A tyrosine on a helix near the C-terminus is the most distinctive residue of this site on Csm2, a CRISPR system Cms protein from Cardiobacterium hominis. The binder is an antibody Fv whose heavy chain meets that helix, while the light chain lies along the target's N-terminal region.

Target sequence: MNVNLKDIQLQAPLQANIFSDIAARAAEDISQNKEQNKASQIRKYYDELLLWHNKIQQEQGDEARQKKYHDAAPFIQMLKAKVAYARGRKSGGKTLLDDNFVAIFNRLIDQISDPATLKNAKLFFEAMLGYRKAYETKNS

Starting Fv: VH: QVQLLESGAELARPGASVKLSCKASGYDFGVYETQWVRQRPGQGLEWIGAIFPLFGIIRYSQKFKGKATLTADTSSSTASMQLSSLASEDSAVYYCARRHFRNDYWGQGTSVTVSS VL: DIQMTQSPSSLSASLGGKVTITCKANQDVGKYAAWYQHKPGKGPRLLIYYSSKRASGISSRFSGSGSGRDYSFSISNLEPEDAATYYCLQYYYFPYTFGGGTKLEIK

In silico complex, binder last:
């Protein structure tokens, strides 16, 4: 795997290249097999992070956002189980998600502990999707 | 092919402002971070700042806060740097670059000369 | 800001030889050190990233190593076109910071 999972640190202060070089390496790692980690299969996990981020940001004030995060935290953590389930499912003889995506995604979820780190996880995933799309146009 | 084409040389008086441009081609400009670096005569490379259009992230070296203003126009794939309150120490060659973890592309450099 | 102390500031070496340049960071920057070649009238050229990985299309004559605070860069089998100024760069935290540079002359 090109990315070192330990370099994915979402707690401030952030590495300068967290959403650039590190996310780009992660994007390469999830793009190794065209039959796995299809955009339709991985974007829904981004959408779940975005949904929770938006719900928390609707609260006014840091205390209210923190309380909303605490209420949301079990459901954010549940995304790891959803990814593990998808890792075990097959289509055409291959699993829907590969080990690289599962490892990177679990690392992102493990780094979430508050509204700010949730935002950073969402941004990292967004950057990773952006680089993956850019890599696809590189071949055409 | 990836290319960064910088604007032409600038001659300015002290206290003036100039705007340098960097036109990108051959890649998805908005997804990549664009950086600015300068070299004063007889000196080494100095990092000025970076702009990341996808996230709206702009960062400056402390030395260049208030001196440089970075912008990006994704519709024209152009990064720009405005240098304000020019002084003789701002005379330098200014480079733009697209940095990616194993690939860099650099502009040819824009000479800025500040003379009274 | 993170300081990158580069040494030596200049070097003279013979064709076919080997040189080594060092950088020391004043705080931990992990493997996020890079090495650049810069010639007058041209933009800088990335040689090494992530402390030890060669950039795309870069000859195996160029190598790098290090982690934490101490970084090394070497050019083996020196060629005339290697005459240039070489810079280390840390890119772990903003602002990115270059070392002072090493001017390499080929005899």
């Amino acid at each position: 795997m090109n990315v070192n999972l330990k370099d994915i640190q979402l707690q401030a202060p952030l590495q300068a290249n967290i959403f650039s070089d590190i996310a780009a390496r992660a994007a390469e790692d999830i793009s190794q097999n065209k039959e796995q980690n299809k955009a339709s299969q991985i974007r829904k996990y981004y959408d779940e992070l975005l949904l929770w981020h938006n719900k928390i940001q609707q609260e006014q004030g840091d205390e209210a956002r923190q309380k909303k995060y605490h209420d949301a935290a079990p459901f954010i953590q549940m995304l790891k189980a959803k990814v593990a389930y998808a890792r075990g499912r097959k289509s055409g003889g291959k699993t829907l998600l590969d080990d690289n995506f599962v490892a990177i995604f679990n690392r992102l979820i493990d780094q979430i502990s508050d509204p700010a780190t949730l935002k950073n996880a969402k941004l990292f995933f967004e950057a990773m999707l952006g680089y993956r799309k850019a890599y696809e146009t590189k071949n055409s | 092919q990836v290319q960064l084409l910088e604007s032409g040389a600038e001659l300015a008086r002290p206290g003036a402002s100039v705007k340098l441009s960097c036109k990108a081609s051959g890649y998805d400009f908005g997804v990549y971070e664009t950086q600015w670096v300068r070299q004063r005569p007889g000196q080494g490379l100095e990092w000025i700042g970076a702009i990341f259009p996808l996230f709206g992230i702009i960062r400056y070296s402390q030395k260049f806060k208030g001196k440089a203003t970075l912008t990006a126009d994704t519709s024209s794939s152009t990064a720009s740097m405005q240098l304000s309150s020019l002084a003789s120490e701002d005379s330098a060659v200014y480079y733009c670059a697209r940095r990616h973890f194993r690939n860099d592309y650099w502009g040819q450099g824009t000479s800025v000369t500040v003379s009274s | 800001d993170i300081q990158m102390t580069q040494s030596p500031s200049s070097l003279s070496a013979s064709l076919g030889g080997k040189v080594t340049i060092t950088c020391k960071a004043n705080q931990d920057v992990g493997k996020y050190a890079a090495w650049y070649q810069h010639k007058p009238g041209k933009g800088p050229r990335l040689l090494i990233y992530y402390s030890s990985k060669r950039a795309s299309g870069i000859s195996s004559r160029f190598s790098g190593s290090g982690s934490g605070r101490d970084y090394s860069f070497s050019i083996s089998n020196l060629e005339p076109e290697d005459a240039a100024t070489y810079y280390c760069l840390q890119y772990y935290y903003f602002p990115y910071t270059f070392g002072g540079g090493t001017k390499l002359e080929i005899k």

Every verdict on binding comes from a prediction, and the structures too are computed rather than measured. H: and L: mark the antibody's heavy and light chains, each numbered sequentially, and unprefixed residues belong to the target. The working design is the best one so far.

Trial 1 changes H:Phe55 to Ser in CDR-H2, where the ring rests against Phe19, Leu123, Glu126 and Ala127. Computed binding goes down sharply. The complex can no longer be modelled reliably, probably because a small polar side chain leaves this mostly hydrophobic patch uncovered.

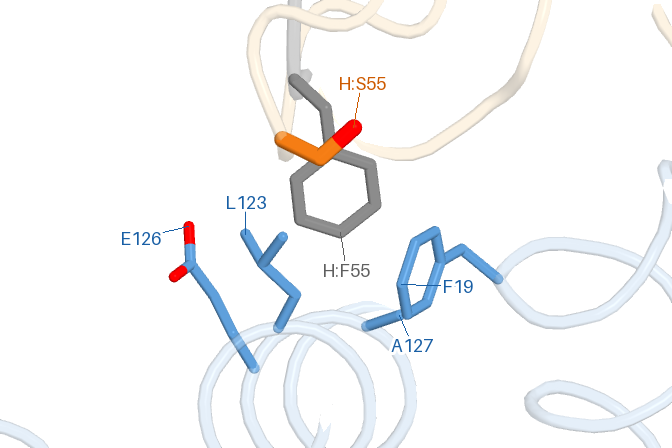
H:Phe55 to Ser beside Phe19, Leu123, Glu126 and Ala127, with the old side chain gray, the new one orange and target residues blue. In every panel, a dashed line is a polar contact in that particular model; the description keeps to bonds found in a majority of the models.

Trial 2 takes L:Tyr32 to Leu in CDR-L1. The tyrosine hydrogen-bonds to Asp7 and also touches Gln15, Asn17 and Ile22. This is predicted to be very harmful, and no trustworthy arrangement emerges. A branched, purely hydrophobic side chain may sit badly among these largely polar neighbors.

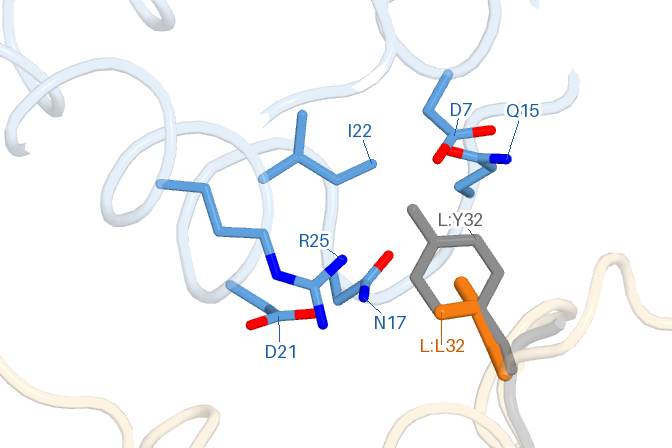
L:Tyr32 to Leu, with Asp7, Gln15, Asn17 and Ile22 nearby.

Trial 3 combines H:His100 to Phe and H:Phe101 to His in CDR-H3. The histidine contacts Tyr131 and hydrogen-bonds to Tyr135, while the phenylalanine lies along Asp21, Ala24, Arg25 and Glu28, its backbone bonded to Asp21. Together they send computed binding far down and leave the Fv's placement uncertain. Losing a polar ring at one position or shrinking the ring at the other could be responsible, but the trial cannot separate them.

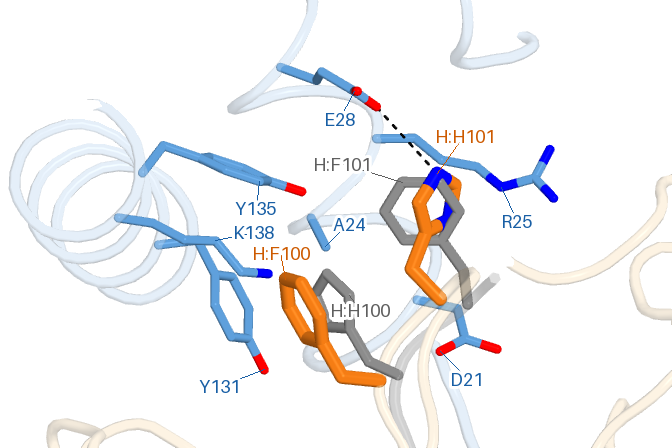
H:His100 to Phe and H:Phe101 to His, with Asp21, Arg25, Glu28, Tyr131 and Tyr135.

In trial 4, the mutation is L:Phe94 to Leu, at a CDR-L3 position touching Ala16. It is predicted to be harmful. Leucine still reaches Ala16, but the salt bridge from H:Arg99 to Asp21 disappears and H:Arg98 comes close to the similarly charged Lys138. The ring may help set how the whole Fv sits.

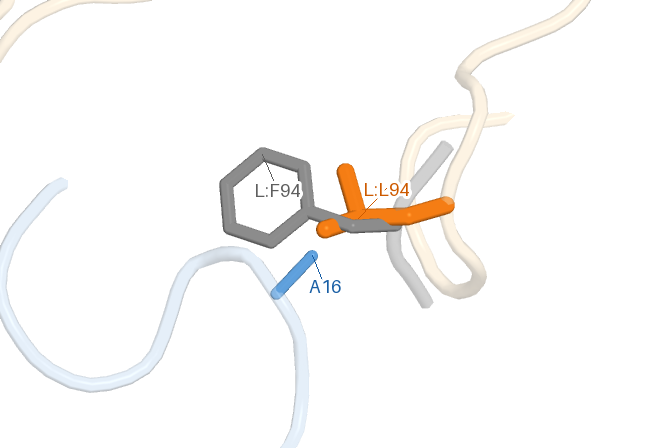
L:Phe94 to Leu next to Ala16.

Trial 5 tests L:Tyr32 to Ser, removing the side chain that bonds to Asp7 and meets Gln15, Asn17 and Ile22. The change is predicted to be harmless, though it brings no gain and is not kept. Serine only grazes Gln15 and Asn17, and L:Tyr91 loses its backbone hydrogen bond to Asn17. The tyrosine's contacts therefore look dispensable, which suggests that leucine's problem is its own shape or hydrophobicity.

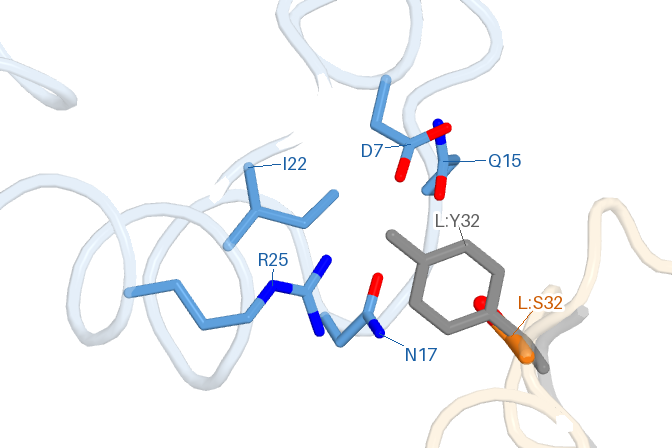
L:Tyr32 to Ser among Asp7, Gln15, Asn17, Ile22 and Arg25.

Trial 6 changes H:Val31 to Leu in CDR-H1. The valine leans on Tyr131 and bonds to it through the backbone. Computed binding goes up, and the mutation joins the working design. Leucine keeps both interactions and extends to Gly130, although H:His100 no longer leans on Tyr135. Glycine leaves an open spot on a helix, which the longer side chain plausibly fills.

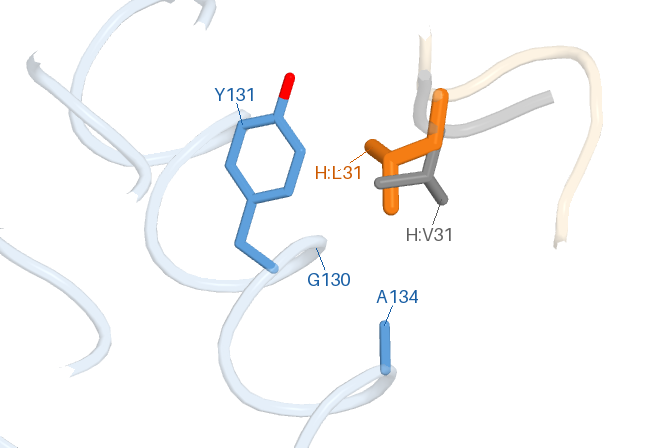
H:Val31 to Leu against Gly130, Tyr131 and Ala134.

Trial 7 repeats L:Phe94 to Leu, at the Ala16 contact, with H:Leu31 now present. Here it is predicted to be very harmful, and no dependable model results. The direction agrees with trial 4, but the contacts do not explain the larger drop.

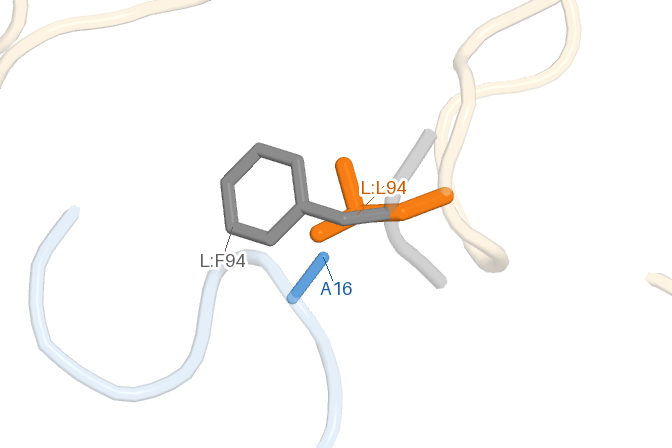
L:Phe94 to Leu beside Ala16.

Trial 8 is L:Tyr91 to Asp in CDR-L3, where the tyrosine lies against Asn17 and bonds to it through the backbone. Down goes computed binding. Aspartate merely brushes Ala16 and Asn17, H:Arg99 loses a hydrogen bond to Asn17, and H:His100 slips off Tyr131. The large ring likely supports this part of the interface, and a negative charge near Asp21 may add to the cost.

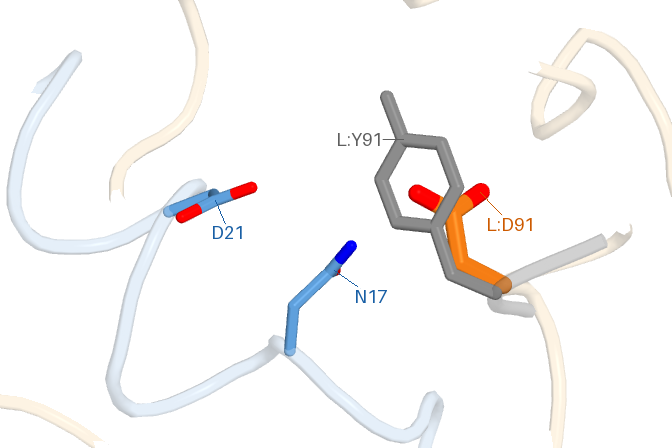
L:Tyr91 to Asp near Asn17 and Asp21.

Trial 9 pairs H:Phe101 to Tyr with L:Gly30 to Asn. The phenylalanine spans Asp21, Ala24, Arg25 and Glu28, whereas the CDR-L1 glycine has no lasting contact with the target. The pair is predicted to be helpful, and both are carried forward. Tyrosine keeps the old contacts and adds a hydrogen bond to Glu28, asparagine bonds to Asp7, and H:His100 gives up its bond to Tyr135. Each new side chain offers a donor to a carboxylate, so either or both could account for the gain.

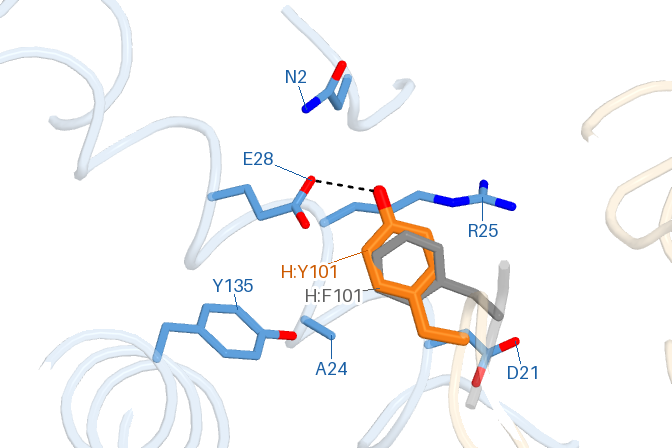
H:Phe101 to Tyr along Asp21, Ala24, Arg25 and Glu28.

Trial 10 changes H:Glu33 to Phe, at a CDR-H1 position that only skims Ala16 and Ser20. Computed binding goes up, so the working design takes the mutation. The ring settles against Ser20 and L:Tyr96 gains a hydrogen bond to Asn17, while H:Tyr101 eases off Ala24 and L:Tyr32 loses its close fit against Asp7. Replacing a poorly engaged charge with a broad nonpolar surface probably suits these small target residues.

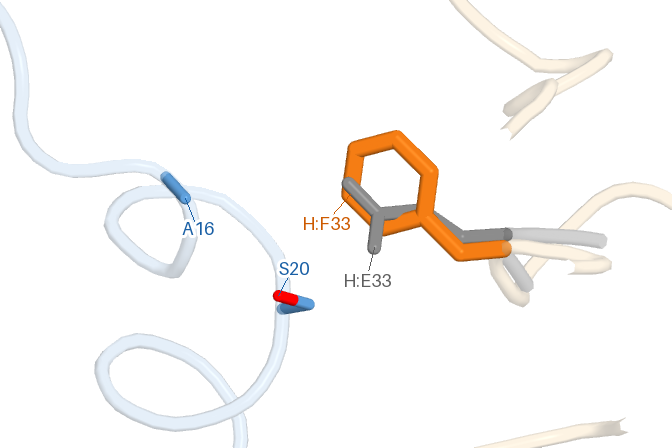
H:Glu33 to Phe facing Ala16 and Ser20.

Trial 11 tries L:Tyr91 to His, again at the ring beside Asn17. The prediction is that this is harmful. The backbone bond survives, but the close fit against Asn17 goes, as do the contacts of H:Tyr101 with Glu28, L:Tyr50 with Arg25 and L:Tyr96 with Asn17. As with aspartate, a smaller side chain seems to unsettle its surroundings.

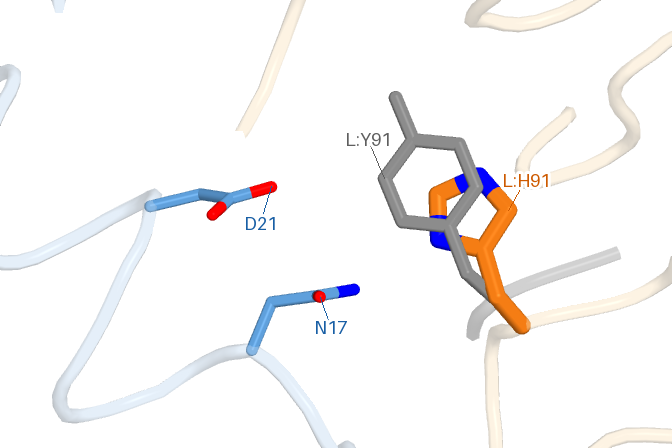
L:Tyr91 to His, with Asn17 and Asp21.

Trial 12 turns H:Tyr32 to Arg in CDR-H1, replacing a ring that rests on Tyr131. Computed binding goes down steeply, and the Fv finds no convincing position. A flexible, charged side chain is presumably a poor substitute for contact between two aromatic rings.

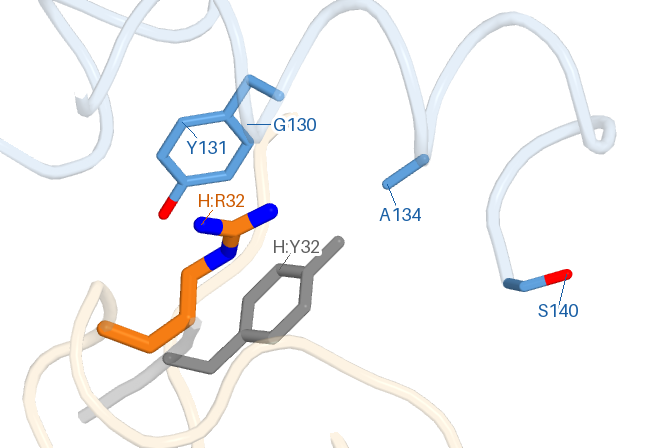
H:Tyr32 to Arg near Gly130, Tyr131 and Ala134.

Trial 13 makes L:Tyr92 to Glu in CDR-L3. The tyrosine touches Gln15, and its backbone bonds to that of Ala16. The swap is predicted to be harmful. Yet glutamate keeps both contacts and adds a hydrogen bond to Gln15, while L:Tyr32 trades Gln15 for Asp7, Ile22 and a bond to Arg25. These contacts do not account for the loss, a reminder that extra hydrogen bonds need not improve a design.

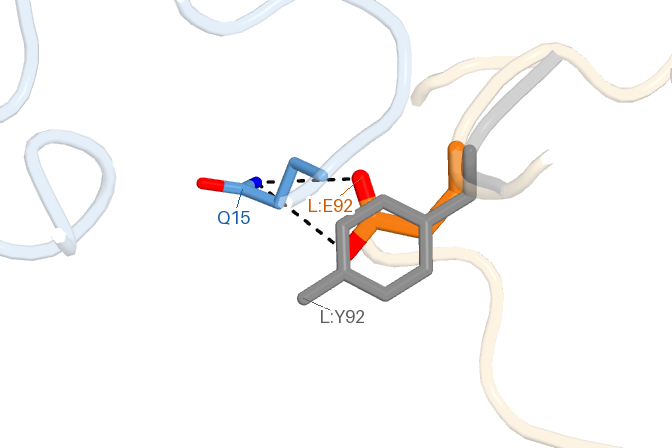
L:Tyr92 to Glu alongside Gln15.

Trial 14 changes L:Tyr50 to Phe in CDR-L2, where the ring now touches only Arg25. Computed binding holds about level, and the tyrosine stays. Phenylalanine makes only a glancing contact with Arg25, so neither the hydroxyl nor a snug fit appears to matter much here.

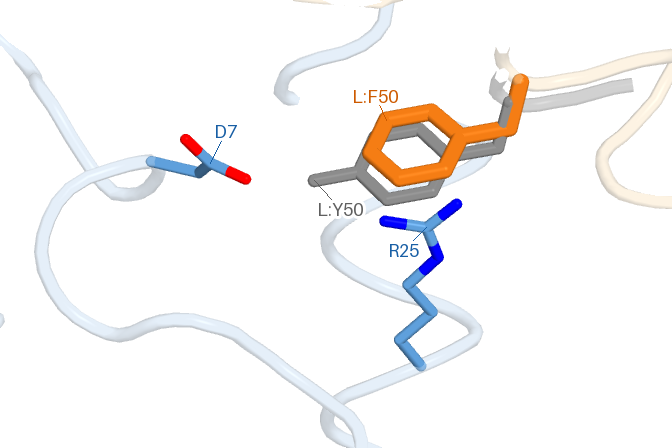
L:Tyr50 to Phe, with Asp7 and Arg25.

Trial 15 is H:Tyr32 to Val, another replacement for the ring against Tyr131. It is predicted to be very harmful, leaving no reliable model of the complex. Since arginine also fares badly, neither length nor hydrophobicity alone seems enough, and the ring itself is probably what counts.

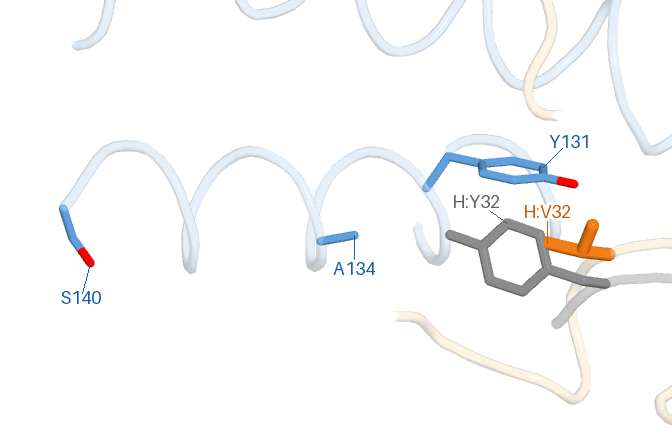
H:Tyr32 to Val beside Tyr131 and Ala134.

Trial 16 shortens H:Ile57 to Ala in CDR-H2, where isoleucine makes only faint contact with Phe19. Computed binding goes a long way down. Alanine has no persistent target contact, and H:His100 parts from Ser20, H:Tyr101 loses its fit against Glu28, and L:Tyr50 leaves Arg25. The faint direct contact hardly explains so large an effect; the isoleucine may brace the loop carrying H:Phe52 and H:Phe55.

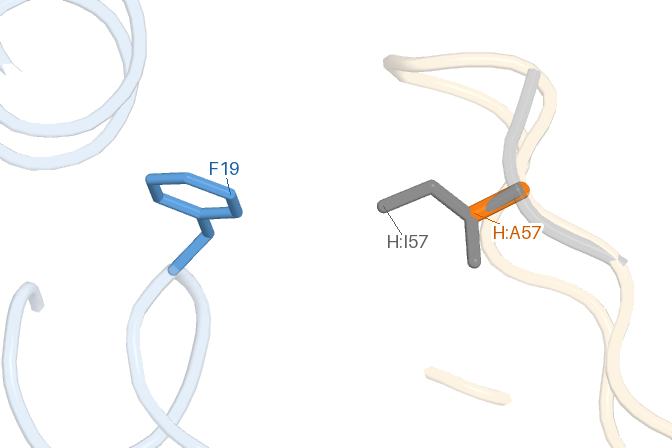
H:Ile57 to Ala near Phe19.

Trial 17 changes L:Phe94 to Tyr, adding a hydroxyl to the ring on Ala16. This is predicted to be harmful. The Ala16 contact remains, but L:Tyr96 loses its bond to Asn17 and L:Tyr50 comes away from Arg25. Taken with the leucine results, this suggests that the position prefers a plain nonpolar ring.

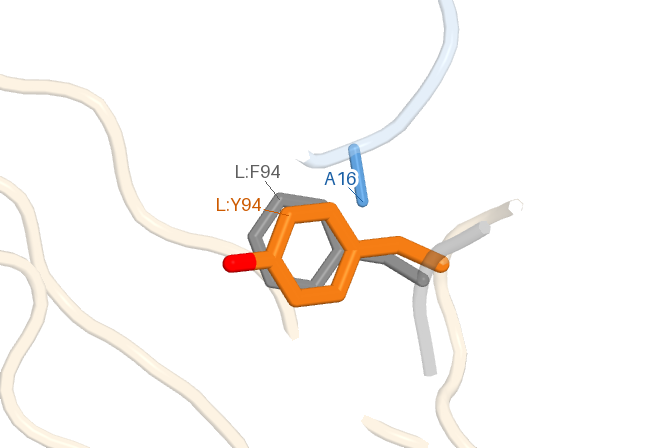
L:Phe94 to Tyr against Ala16.

The best design overall is the one from trial 10, carrying H:Val31 to Leu, H:Glu33 to Phe, H:Phe101 to Tyr and L:Gly30 to Asn. Its computed binding is far above the starting design's, and its interface is predicted with confidence, although the bond from L:Asn30 to Asp7 does not persist in the final model.

Final Fv: VH: QVQLLESGAELARPGASVKLSCKASGYDFGLYFTQWVRQRPGQGLEWIGAIFPLFGIIRYSQKFKGKATLTADTSSSTASMQLSSLASEDSAVYYCARRHYRNDYWGQGTSVTVSS VL: DIQMTQSPSSLSASLGGKVTITCKANQDVNKYAAWYQHKPGKGPRLLIYYSSKRASGISSRFSGSGSGRDYSFSISNLEPEDAATYYCLQYYYFPYTFGGGTKLEIK

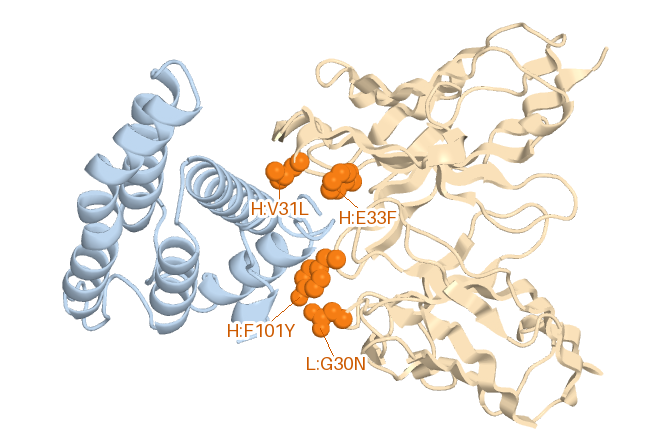
The final complex, with the target pale blue, the binder pale orange and the side chains that differ from the start as orange spheres.

For this target, the predictions favor broad hydrophobic and aromatic coverage. They want a large nonpolar ring at H:55 over Phe19, Leu123 and Ala127, with the bulk of H:Ile57 nearby. Around Gly130 and Tyr131 they favor leucine at H:31 and tyrosine at H:32, and against Ser20 a phenylalanine at H:33. CDR-H3 meets the charged helix face, where H:Arg99 and H:Arg102, both untested, form salt bridges with Asp21 and Glu28. H:Tyr101 fits between them, though its benefit is seen only together with L:Asn30.

On the loop from Gln15 to Asn17, the predictions favor keeping L:Tyr91, L:Tyr92 and L:Phe94. There is some freedom at L:32, which tolerates serine but not leucine, and at L:50, which tolerates phenylalanine. They argue against shrinking the CDR-H2 hydrophobic residues, removing the ring at H:32, exchanging the side chains at H:100 and H:101, putting acids at L:91 or L:92, and assuming that a lightly touching residue is free to change.